Researcher: The target is a carboxypeptidase regulatory-like domain-containing protein from a Gemmatimonadota bacterium.

Target sequence: MRRLASGLAVAAIVALSACDSGPRGPGTITAFAAGPSVAGVVLEVQGAGIQSFTARGSSRVYSAAVEGPAATHRVVIITPDPGEMVVDIAVDDLGMEDPAIRVVSAANGANEAIARSNVTVRLER

Starting nanobody sequence: QVQLVESGGGLVQVGGSLRLSCVVSGSIVSFNRMGWYRQAPGKRREMVADIDGLGDPEYAGSVKGRFTISRDNAKKTSYLQMNNVKPEDTGVYYCRLLYADSYWGQGTQVTVSS

Predicted complex (target, then binder):
């Protein structure tokens, strides 16, 4: 049965070196992409240690590493039914900086272009 | 839960400069777009600038060349540098995270005086 530590707690209020206790090691970051009538999205995903992309549900995902210094992947997500597209990103180390995402292009189910500003992407751990 | 807090608003003279900041807190790791909107009295809220996750900006025509948006992903912060301000830049400035359910800050007042 653990009690509140008395001796070390005093030091904690004065000189906190912020030692981040967040997740480390291999894990998954989930991307959620959506927009009105969007059926296909091309993303650039920048981040160290990205291993793979796996689509959930009926969506399909295709990816390739982009040559250059910035550890970037070009990712195409396609869904047969317009709606939120969900892709799991496997990473080497959850303690690394969050991936950055750019929407390169998007299209509806008739393969007509959709403005990139109408597509939103968020990442969750 | 996600919260957005704007700062840096205030009174600025015509032709002057002001820098706005927006700090994002909460559990969401990142968004692909962060933006700034403004609302003058009696007008609709309008887009001023936005920026994607890799730092590429877009601007409303009325501020292009005068305002600069930037972001620091490590600090989860967006900045709006306002240079050569004009009376029509007066209004409440809102930070926005562009996601399906859009998150908004509470706004910071900018007032341009002659």
């Amino acid at each position: 049965m653990r009690r509140l530590a008395s001796g070390l707690a005093v030091a904690a209020i004065v000189a906190l070196s912020a030692c981040d206790s967040g997740p480390r090691g291999p894990g998954t970051i989930t991307a959620f992409a959506a927009g009105p009538s969007v059926a296909g999205v091309v993303l650039e995903v920048q981040g160290a240690g990205i291993q793979s992309f796996t689509a959930r549900g009926s969506s399909r995902v295709y990816s390739a590493a982009v040559e250059g210094p910035a550890a970037t992947h070009r990712v195409v997500i396609i869904t047969p039914d317009p709606g939120e597209m969900v892709v799991d990103i496997a990473v080497d180390d959850l303690g690394m900086e969050d991936p950055a995402i750019r929407v390169v292009s998007a299209a509806n189910g008739a393969n007509e272009a959709i403005a990139r500003s109408n597509v939103t992407v968020r990442l969750e751990r | 839960q996600v919260q957005l807090v704007e700062s840096g608003g205030g009174l600025v003279q015509v032709g002057g400069s002001l820098r706005l900041s927006c700090v994002v807190s909460g559990s969401i790791v990142s968004f692909n777009r962060m933006g700034w909107y403004r609302q003058a009295p009696g007008k609709r809220r309008e887009m001023v600038a936005d920026i994607d996750g890799l730092g590429d900006p877009e601007y409303a025509g009325s501020v292009k060349g005068r305002f600069t948006i930037s972001r620091d992903n490590a600090k989860k912060t967006s900045y709006l540098q306002m240079n050569n301000v004009k009376p029509e830049d007066t209004g409440v400035y809102y930070c926005r995270l562009l996601y399906a359910d859009s998150y908004w800050g509470q706004g910071t007042q900018v007032t341009v005086s002659s």

Modeller: Every structure and change in binding here is a computational prediction, with nothing measured.

Researcher: Numbering each chain sequentially, what do the nanobody's CDR1 mutations p.Val29Asp and p.Phe31Tyr do?

Modeller: Computed binding goes down. Val29 rests against target Leu123, their backbones hydrogen-bonded, while Phe31 only grazes target Val121. The mutant has no reliable placement, so its contacts are unknown. A charge beside leucine may be unfavorable. The starting design remains the template for further mutations.

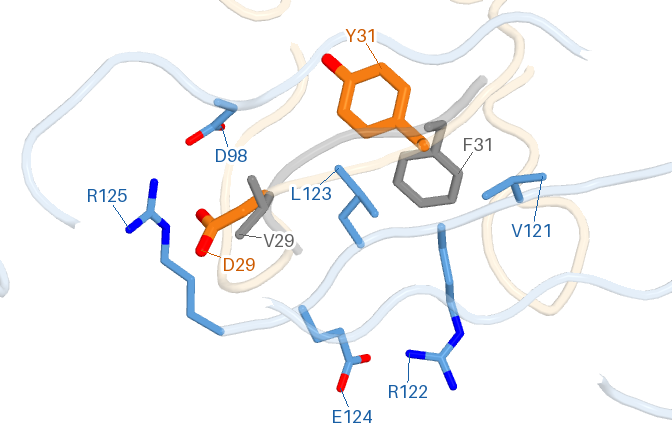
Mutations p.Val29Asp and p.Phe31Tyr are overlaid on the earlier pose near target Val121 and Leu123, with old side chains gray, new ones orange and target residues blue. Only one of the repeated predictions is pictured each time, with dashes for its possible hydrogen bonds; the discussion ignores those that don't recur across predictions.

Researcher: What about p.Ser30Thr in CDR1 with p.Leu54Arg in CDR2?

Modeller: This design scores below the template. Ser30 hydrogen-bonds to the backbone of target Pro99 and Leu123, and Leu54 lies against target Ala100, Ile101 and Arg102. The new pose is uncertain, but arginine would bring positive charge beside Arg102, which could repel it.

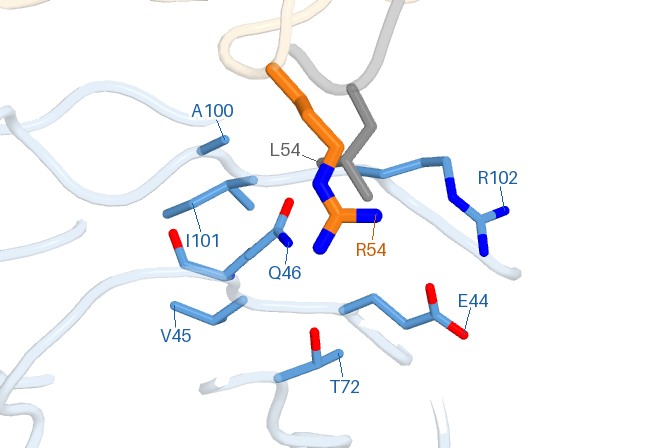
Mutation p.Leu54Arg is shown with target Ala100, Ile101 and Arg102.

Researcher: And p.Phe31Tyr with p.Asn32Ala?

Modeller: Predicted binding is reduced. Asn32, in CDR1, sits against target Ile101, Thr120 and Val121 and hydrogen-bonds to the backbone of Val119 and Val121. Alanine cannot form side-chain hydrogen bonds, a plausible cost, though no dependable pose emerges and Tyr31 may share the blame.

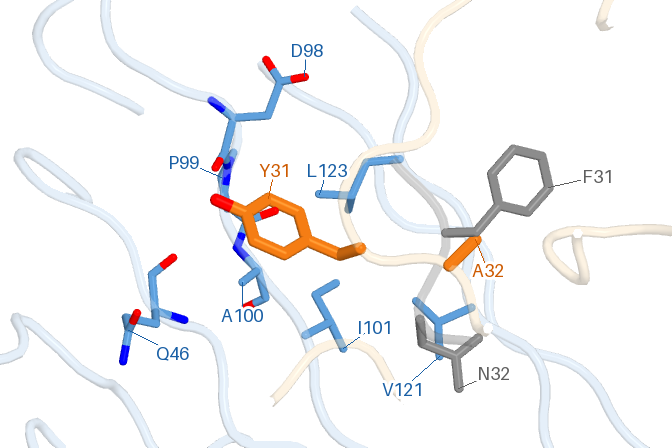
Mutations p.Phe31Tyr and p.Asn32Ala are overlaid on the earlier pose near target Ile101 and Val121.

Researcher: How do p.Ile28Val and p.Phe31Met fare in CDR1?

Modeller: The modelled interaction gets weaker, and the binder's position becomes uncertain. Ile28 only brushes target Leu123, as Phe31 does Val121, so direct contacts explain little. These hydrophobic residues may help shape the loop.

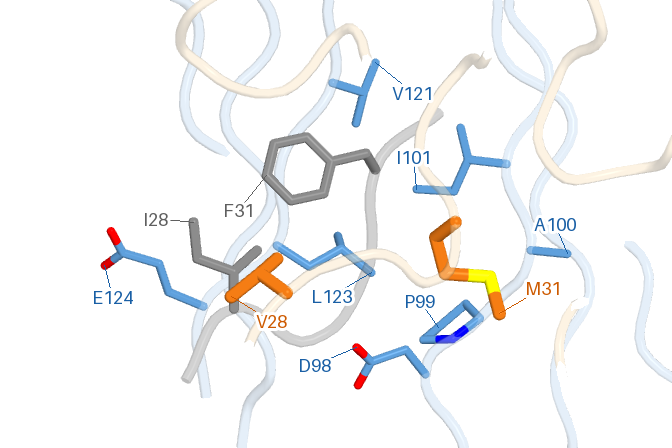
Mutations p.Ile28Val and p.Phe31Met are shown with target Val121, Leu123 and Glu124.

Researcher: What happens with p.Phe31Tyr and p.Asn32Ser?

Modeller: The design is less likely to bind, by the model, and finds no clear pose. Serine is polar but shorter than asparagine, so it might miss the backbone of target Val119. However, every design so far that replaces Phe31 loses ground, so serine need not be the cause.

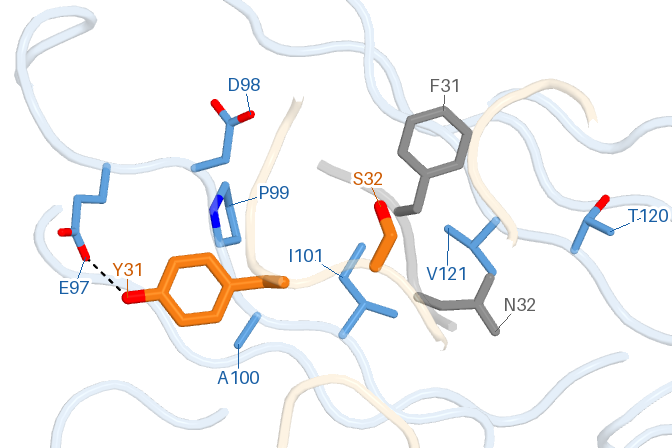
Mutations p.Phe31Tyr and p.Asn32Ser are shown with target Ile101, Thr120 and Val121.

Researcher: Suppose we take p.Val29Lys and p.Phe31Leu.

Modeller: Computed binding drops, with no trustworthy placement. Lysine puts a long, charged side chain where valine meets target Leu123, and leucine removes the aromatic ring near target Val121. Designs with either charge at binder position 29 fare poorly, but both also lack Phe31.

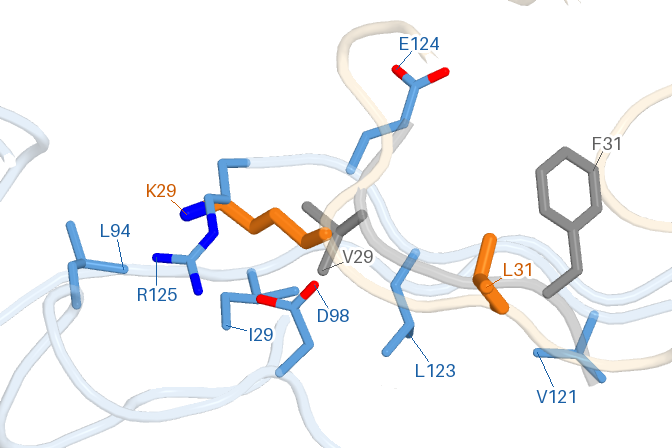
Mutations p.Val29Lys and p.Phe31Leu are overlaid on the earlier pose near target Val121, Leu123 and Arg125.

Researcher: What of p.Val29Leu with p.Leu54Ile?

Modeller: It scores below the template, and its pose is unresolved. Both mutations keep hydrophobic character but change the branching, one beside target Leu123 and the other beside target Ala100 to Arg102. I infer that shape matters at one or both sites.

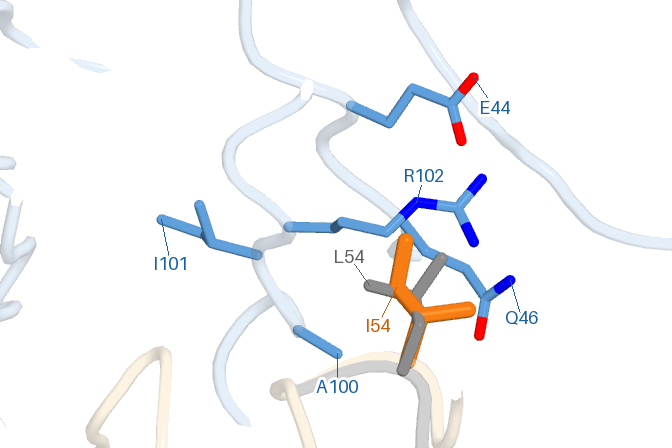
Mutation p.Leu54Ile is shown with target Ala100, Ile101 and Arg102.

Researcher: And p.Asp56Glu in CDR2 with p.Leu98Pro in CDR3?

Modeller: Predicted binding is improved, and this design becomes the template. Asp56 forms a salt bridge with target Arg102, whereas Glu56 only skims it, although binder Asp52 now makes such a bridge. Pro98, like the leucine, has marginal contact with target Thr120. These contacts do not clearly explain the gain. Proline may stiffen CDR3 usefully, but neither mutation is isolated.

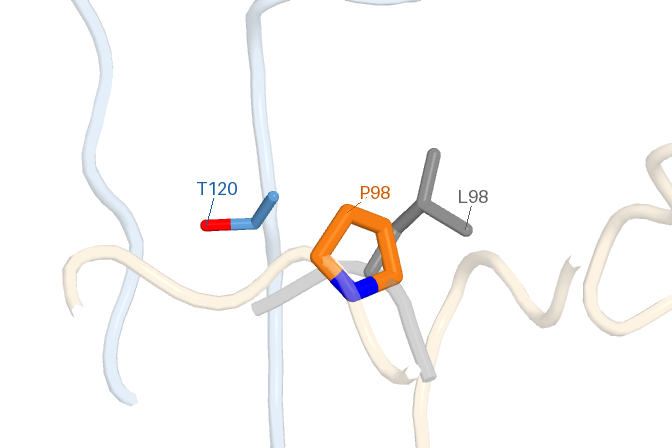
Mutation p.Leu98Pro is shown with target Thr120.

Researcher: What do p.Asn32Ser and CDR2's p.Asp52Glu do to that template?

Modeller: Predicted binding is essentially unchanged, so neither is kept. Ser32 retains contact with target Ile101 and hydrogen bonds to Val121, but loses Val103, Val119 and Thr120. The longer Glu52 still touches target Arg102 while moving its salt bridge to Arg116. Binder Ser27 gains hydrogen bonds to target Glu124 and Arg125, and binder Gly53 loses its backbone bond to Ile101. Gains and losses may cancel.

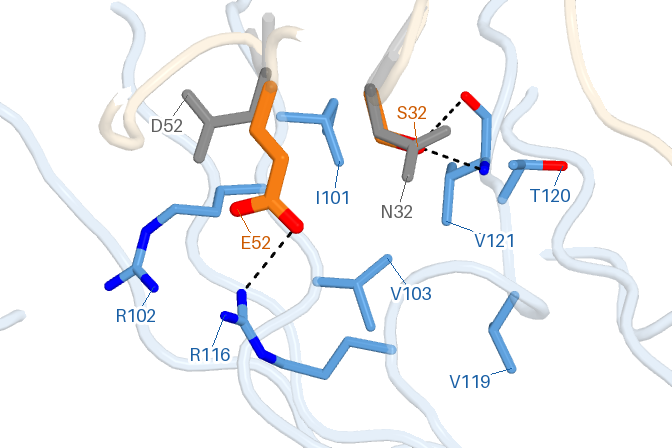
Mutations p.Asn32Ser and p.Asp52Glu are shown with target Ile101, Arg102, Arg116 and Val121.

Researcher: How about p.Ser30Asp with p.Leu54Met?

Modeller: Computed binding falls sharply, leaving no reliable pose. Ser30 nestles against target Leu123 and bonds to the backbone of Pro99. Aspartate is larger and cannot donate a side-chain hydrogen bond. Flexible methionine may also fit target Ala100 to Arg102 less well than leucine does.

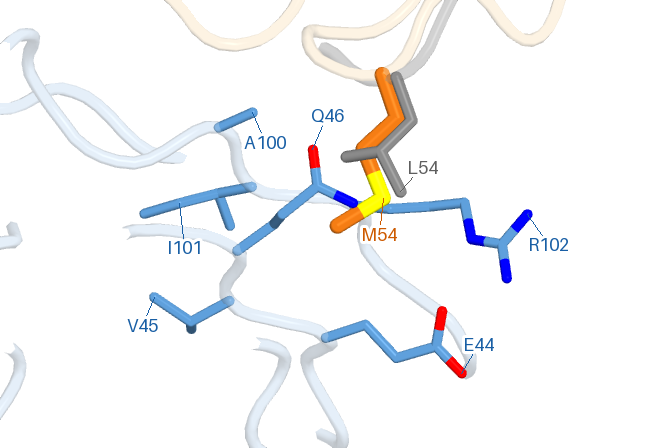
Mutation p.Leu54Met is shown with target Ala100, Ile101 and Arg102.

Researcher: And p.Arg33Ser in CDR1 with p.Asp52Tyr?

Modeller: The modelled interaction gets much weaker. In the template, Arg33 leans on target Ser117 and Asp52 pairs with target Arg102. The mutant cannot be placed with confidence, but serine has far less reach and tyrosine has no charge to sustain the salt bridge.

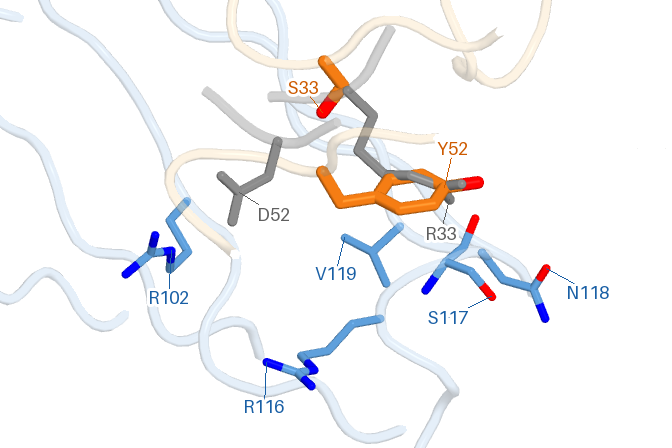
Mutations p.Arg33Ser and p.Asp52Tyr are overlaid on the earlier pose near target Arg102, Arg116 and Ser117.

Researcher: What comes of p.Ser27Phe in CDR1 with p.Pro98Ser?

Modeller: This design scores far below the template and has no settled pose. Ser27 lightly touches target Leu123, Glu124 and Arg125, and Pro98 grazes target Thr120. Such faint contacts hardly explain the loss. A bulky ring may suit that charged end poorly, or serine may loosen CDR3.

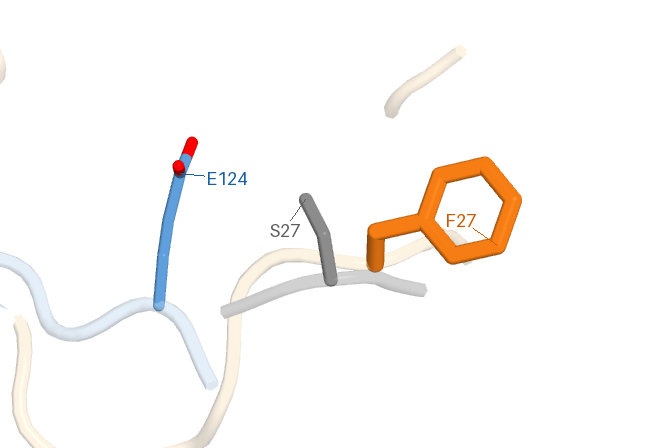
Mutation p.Ser27Phe is shown with target Glu124.

Researcher: Consider p.Ser30Asn and p.Asp52Gly.

Modeller: By the model, the design is much less likely to bind, and its placement is uncertain. Glycine removes the side chain that pairs with target Arg102. Asparagine can donate a hydrogen bond, but may be too large between target Pro99 and Leu123. Threonine and aspartate at binder position 30 are also larger than serine, and also appear in weaker designs.

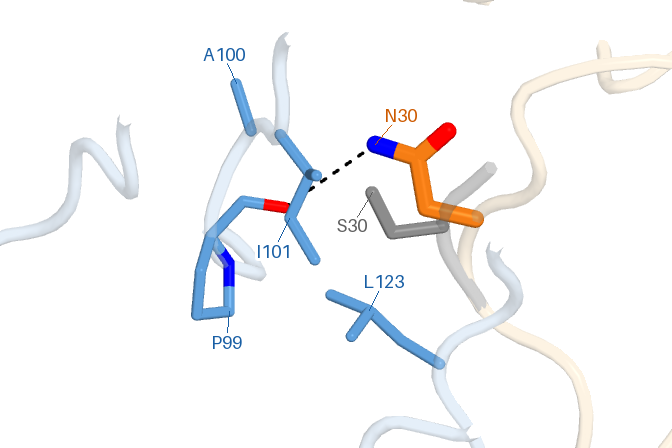
Mutation p.Ser30Asn is shown with target Pro99, Ile101 and Leu123.

Researcher: What about p.Asn32Met with p.Ala100Tyr in CDR3?

Modeller: Predicted binding is greatly reduced, with no convincing pose. Methionine lacks the amide that Asn32 offers to the backbone around target Val119 and Val121, which suggests that this spot prefers a short polar group. Binder Ala100 has no steady target contact, though tyrosine there could disturb CDR3.

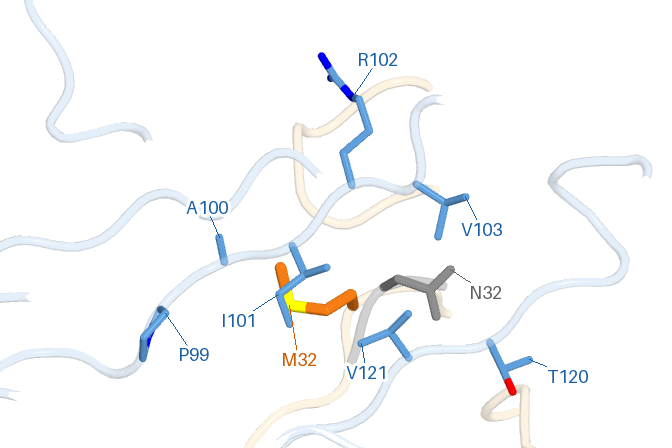
Mutation p.Asn32Met is overlaid on the earlier pose near target Ile101, Val103, Thr120 and Val121.

Researcher: And p.Val29Tyr with p.Arg33Thr?

Modeller: Computed binding goes down steeply. In this template, Val29 fits among target Asp98, Leu123 and Arg125, where a tyrosine ring might crowd its backbone bond to Leu123. Threonine may fall short of target Ser117, which Arg33 reaches. With no firm pose, both remain inferences.

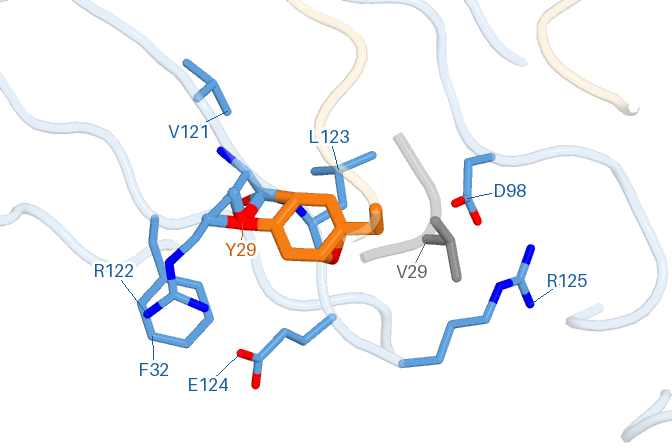
Mutation p.Val29Tyr is shown with target Asp98, Leu123 and Arg125.

Researcher: How do p.Asn32Asp and CDR2's p.Pro57Ala fare?

Modeller: The modelled interaction gets stronger, and both join the template. Asp32 keeps the backbone pairing with target Val121, but trades asparagine's other contacts for contact with Arg102 and a hydrogen bond to the backbone of Val103. Its negative charge may suit the nearby arginine. Binder position 57 has no steady target contact before or after, yet neighboring Glu56 gains a salt bridge to Arg102, perhaps because the loop is freer. Binder Ser27 also gains a hydrogen bond to target Glu124, while binder Gly53 and Leu54 lose contacts with target Ile101.

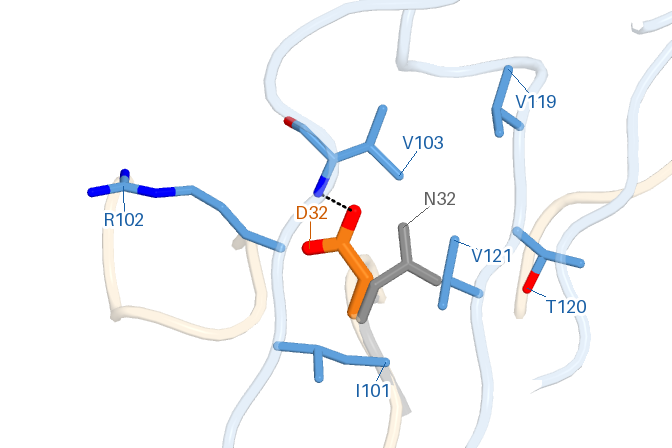
Mutation p.Asn32Asp is shown with target Arg102, Val103 and Val121.

Researcher: What happens with p.Val29Tyr and p.Asp52Gln?

Modeller: It scores far below the template, without a dependable pose. Tyrosine again puts bulk where valine meets target Asp98, Leu123 and Arg125. Glutamine cannot keep the salt bridge to target Arg102. The similarly sized glutamate is tolerated at binder position 52 in an earlier design, hinting that charge matters there.

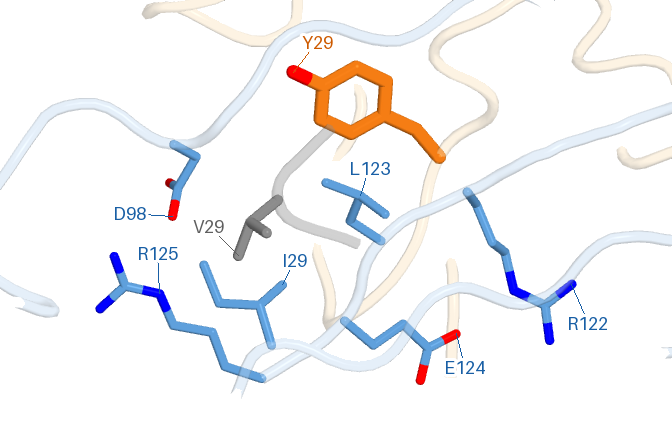
Mutation p.Val29Tyr is overlaid on the earlier pose near target Asp98, Leu123 and Arg125.

Researcher: And p.Ile28Val with the reversion p.Asp32Asn?

Modeller: Predicted binding is reduced, so Ile28 and Asp32 stay. Val28 keeps isoleucine's contact with target Arg122 and adds Glu124. Asn32 recovers its former contacts, and binder Gly53 and Leu54 return to target Ile101. However, Asn32 gives up aspartate's contact with Arg102, binder Ser27 lets go of target Glu124, and binder Ser30 loses its bond to target Pro99. This fits a preference for aspartate, although Val28 could contribute.

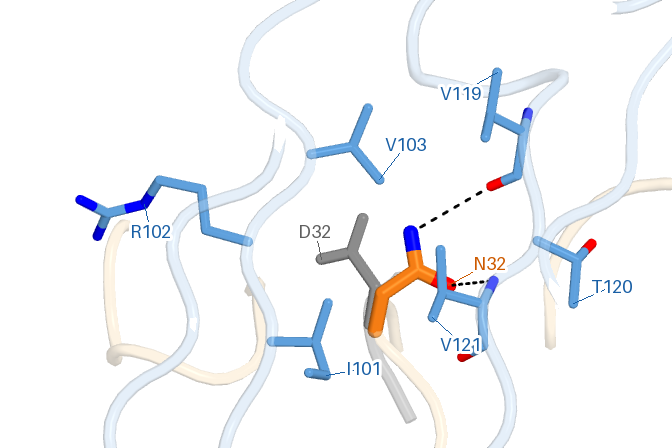
Mutation p.Asp32Asn is shown with target Ile101, Val103, Val119 and Val121.

Researcher: What do p.Ile28Arg and CDR3's p.Ser102Gly do?

Modeller: Computed binding goes up, and both are carried forward. Ile28 rests on target Arg122, whereas Arg28 makes a backbone-to-backbone hydrogen bond with Arg125. That bond needs no particular side chain, so a shift in CDR1 may matter more than the charge. Binder Ser30 gains a hydrogen bond to target Asp98, and binder Asp32 now touches Thr120. Meanwhile, binder Ser27 leaves target Glu124 and binder Val29 leaves Asp98. Binder position 102 has no steady contact as serine or glycine, and its contribution is unknown.

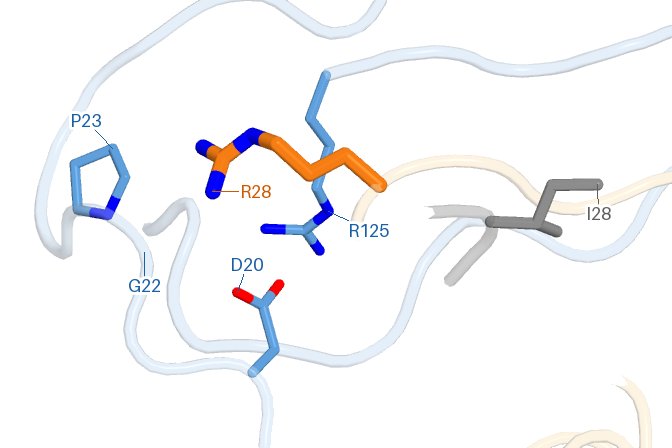
Mutation p.Ile28Arg is shown with target Asp20, Pro23 and Arg125, with the old binder overlaid on the new pose.

Researcher: Which design is best overall?

Modeller: That last one, which scores far above the start and has a confidently predicted interface. It carries p.Ile28Arg, p.Asn32Asp, p.Asp56Glu, p.Pro57Ala, p.Leu98Pro and p.Ser102Gly.

Final sequence: QVQLVESGGGLVQVGGSLRLSCVVSGSRVSFDRMGWYRQAPGKRREMVADIDGLGEAEYAGSVKGRFTISRDNAKKTSYLQMNNVKPEDTGVYYCRLPYADGYWGQGTQVTVSS

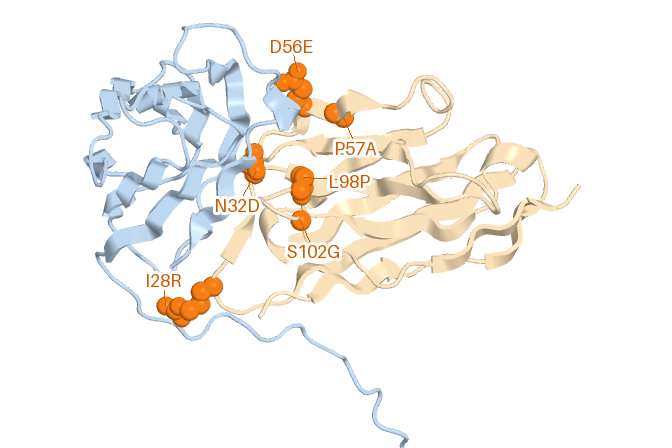
The whole final complex is shown with the target pale blue, the binder pale orange and side chains that differ from the start as orange spheres.

Researcher: What does this target want from a binder?

Modeller: The predictions favor a CDR1 running along the target's last strand and tail, with binder Arg28, Ser30 and Asp32 pairing backbone to backbone with target Arg125, Leu123 and Val121. They favor compact valine at binder position 29, small serine at 30, phenylalanine at 31 against target Arg122, and a short polar residue at 32, preferably aspartate. Binder Arg33 reaches the backbone of target Arg116, Ser117 and Val119.

In CDR2, they favor acidic side chains facing the target's arginines: Asp52 pairs with Arg102, Glu58 with Arg116, and Glu56 with both. Binder Gly53 bonds to the backbone of target Ile101, and Leu54 covers target Gln46 and Ala100 to Arg102. In CDR3, Pro98 sits against target Thr120. Binder Tyr99, never varied, lies across target Phe32, Ala34 and Thr120 to Arg122, and hydrogen-bonds to Glu84.

The predictions disfavor bulk or charge at binder position 29, larger residues at 30, shortening Arg33, neutralizing position 52, and replacing Phe31 or Leu54. Since all mutations come in pairs, each single-position preference is an inference.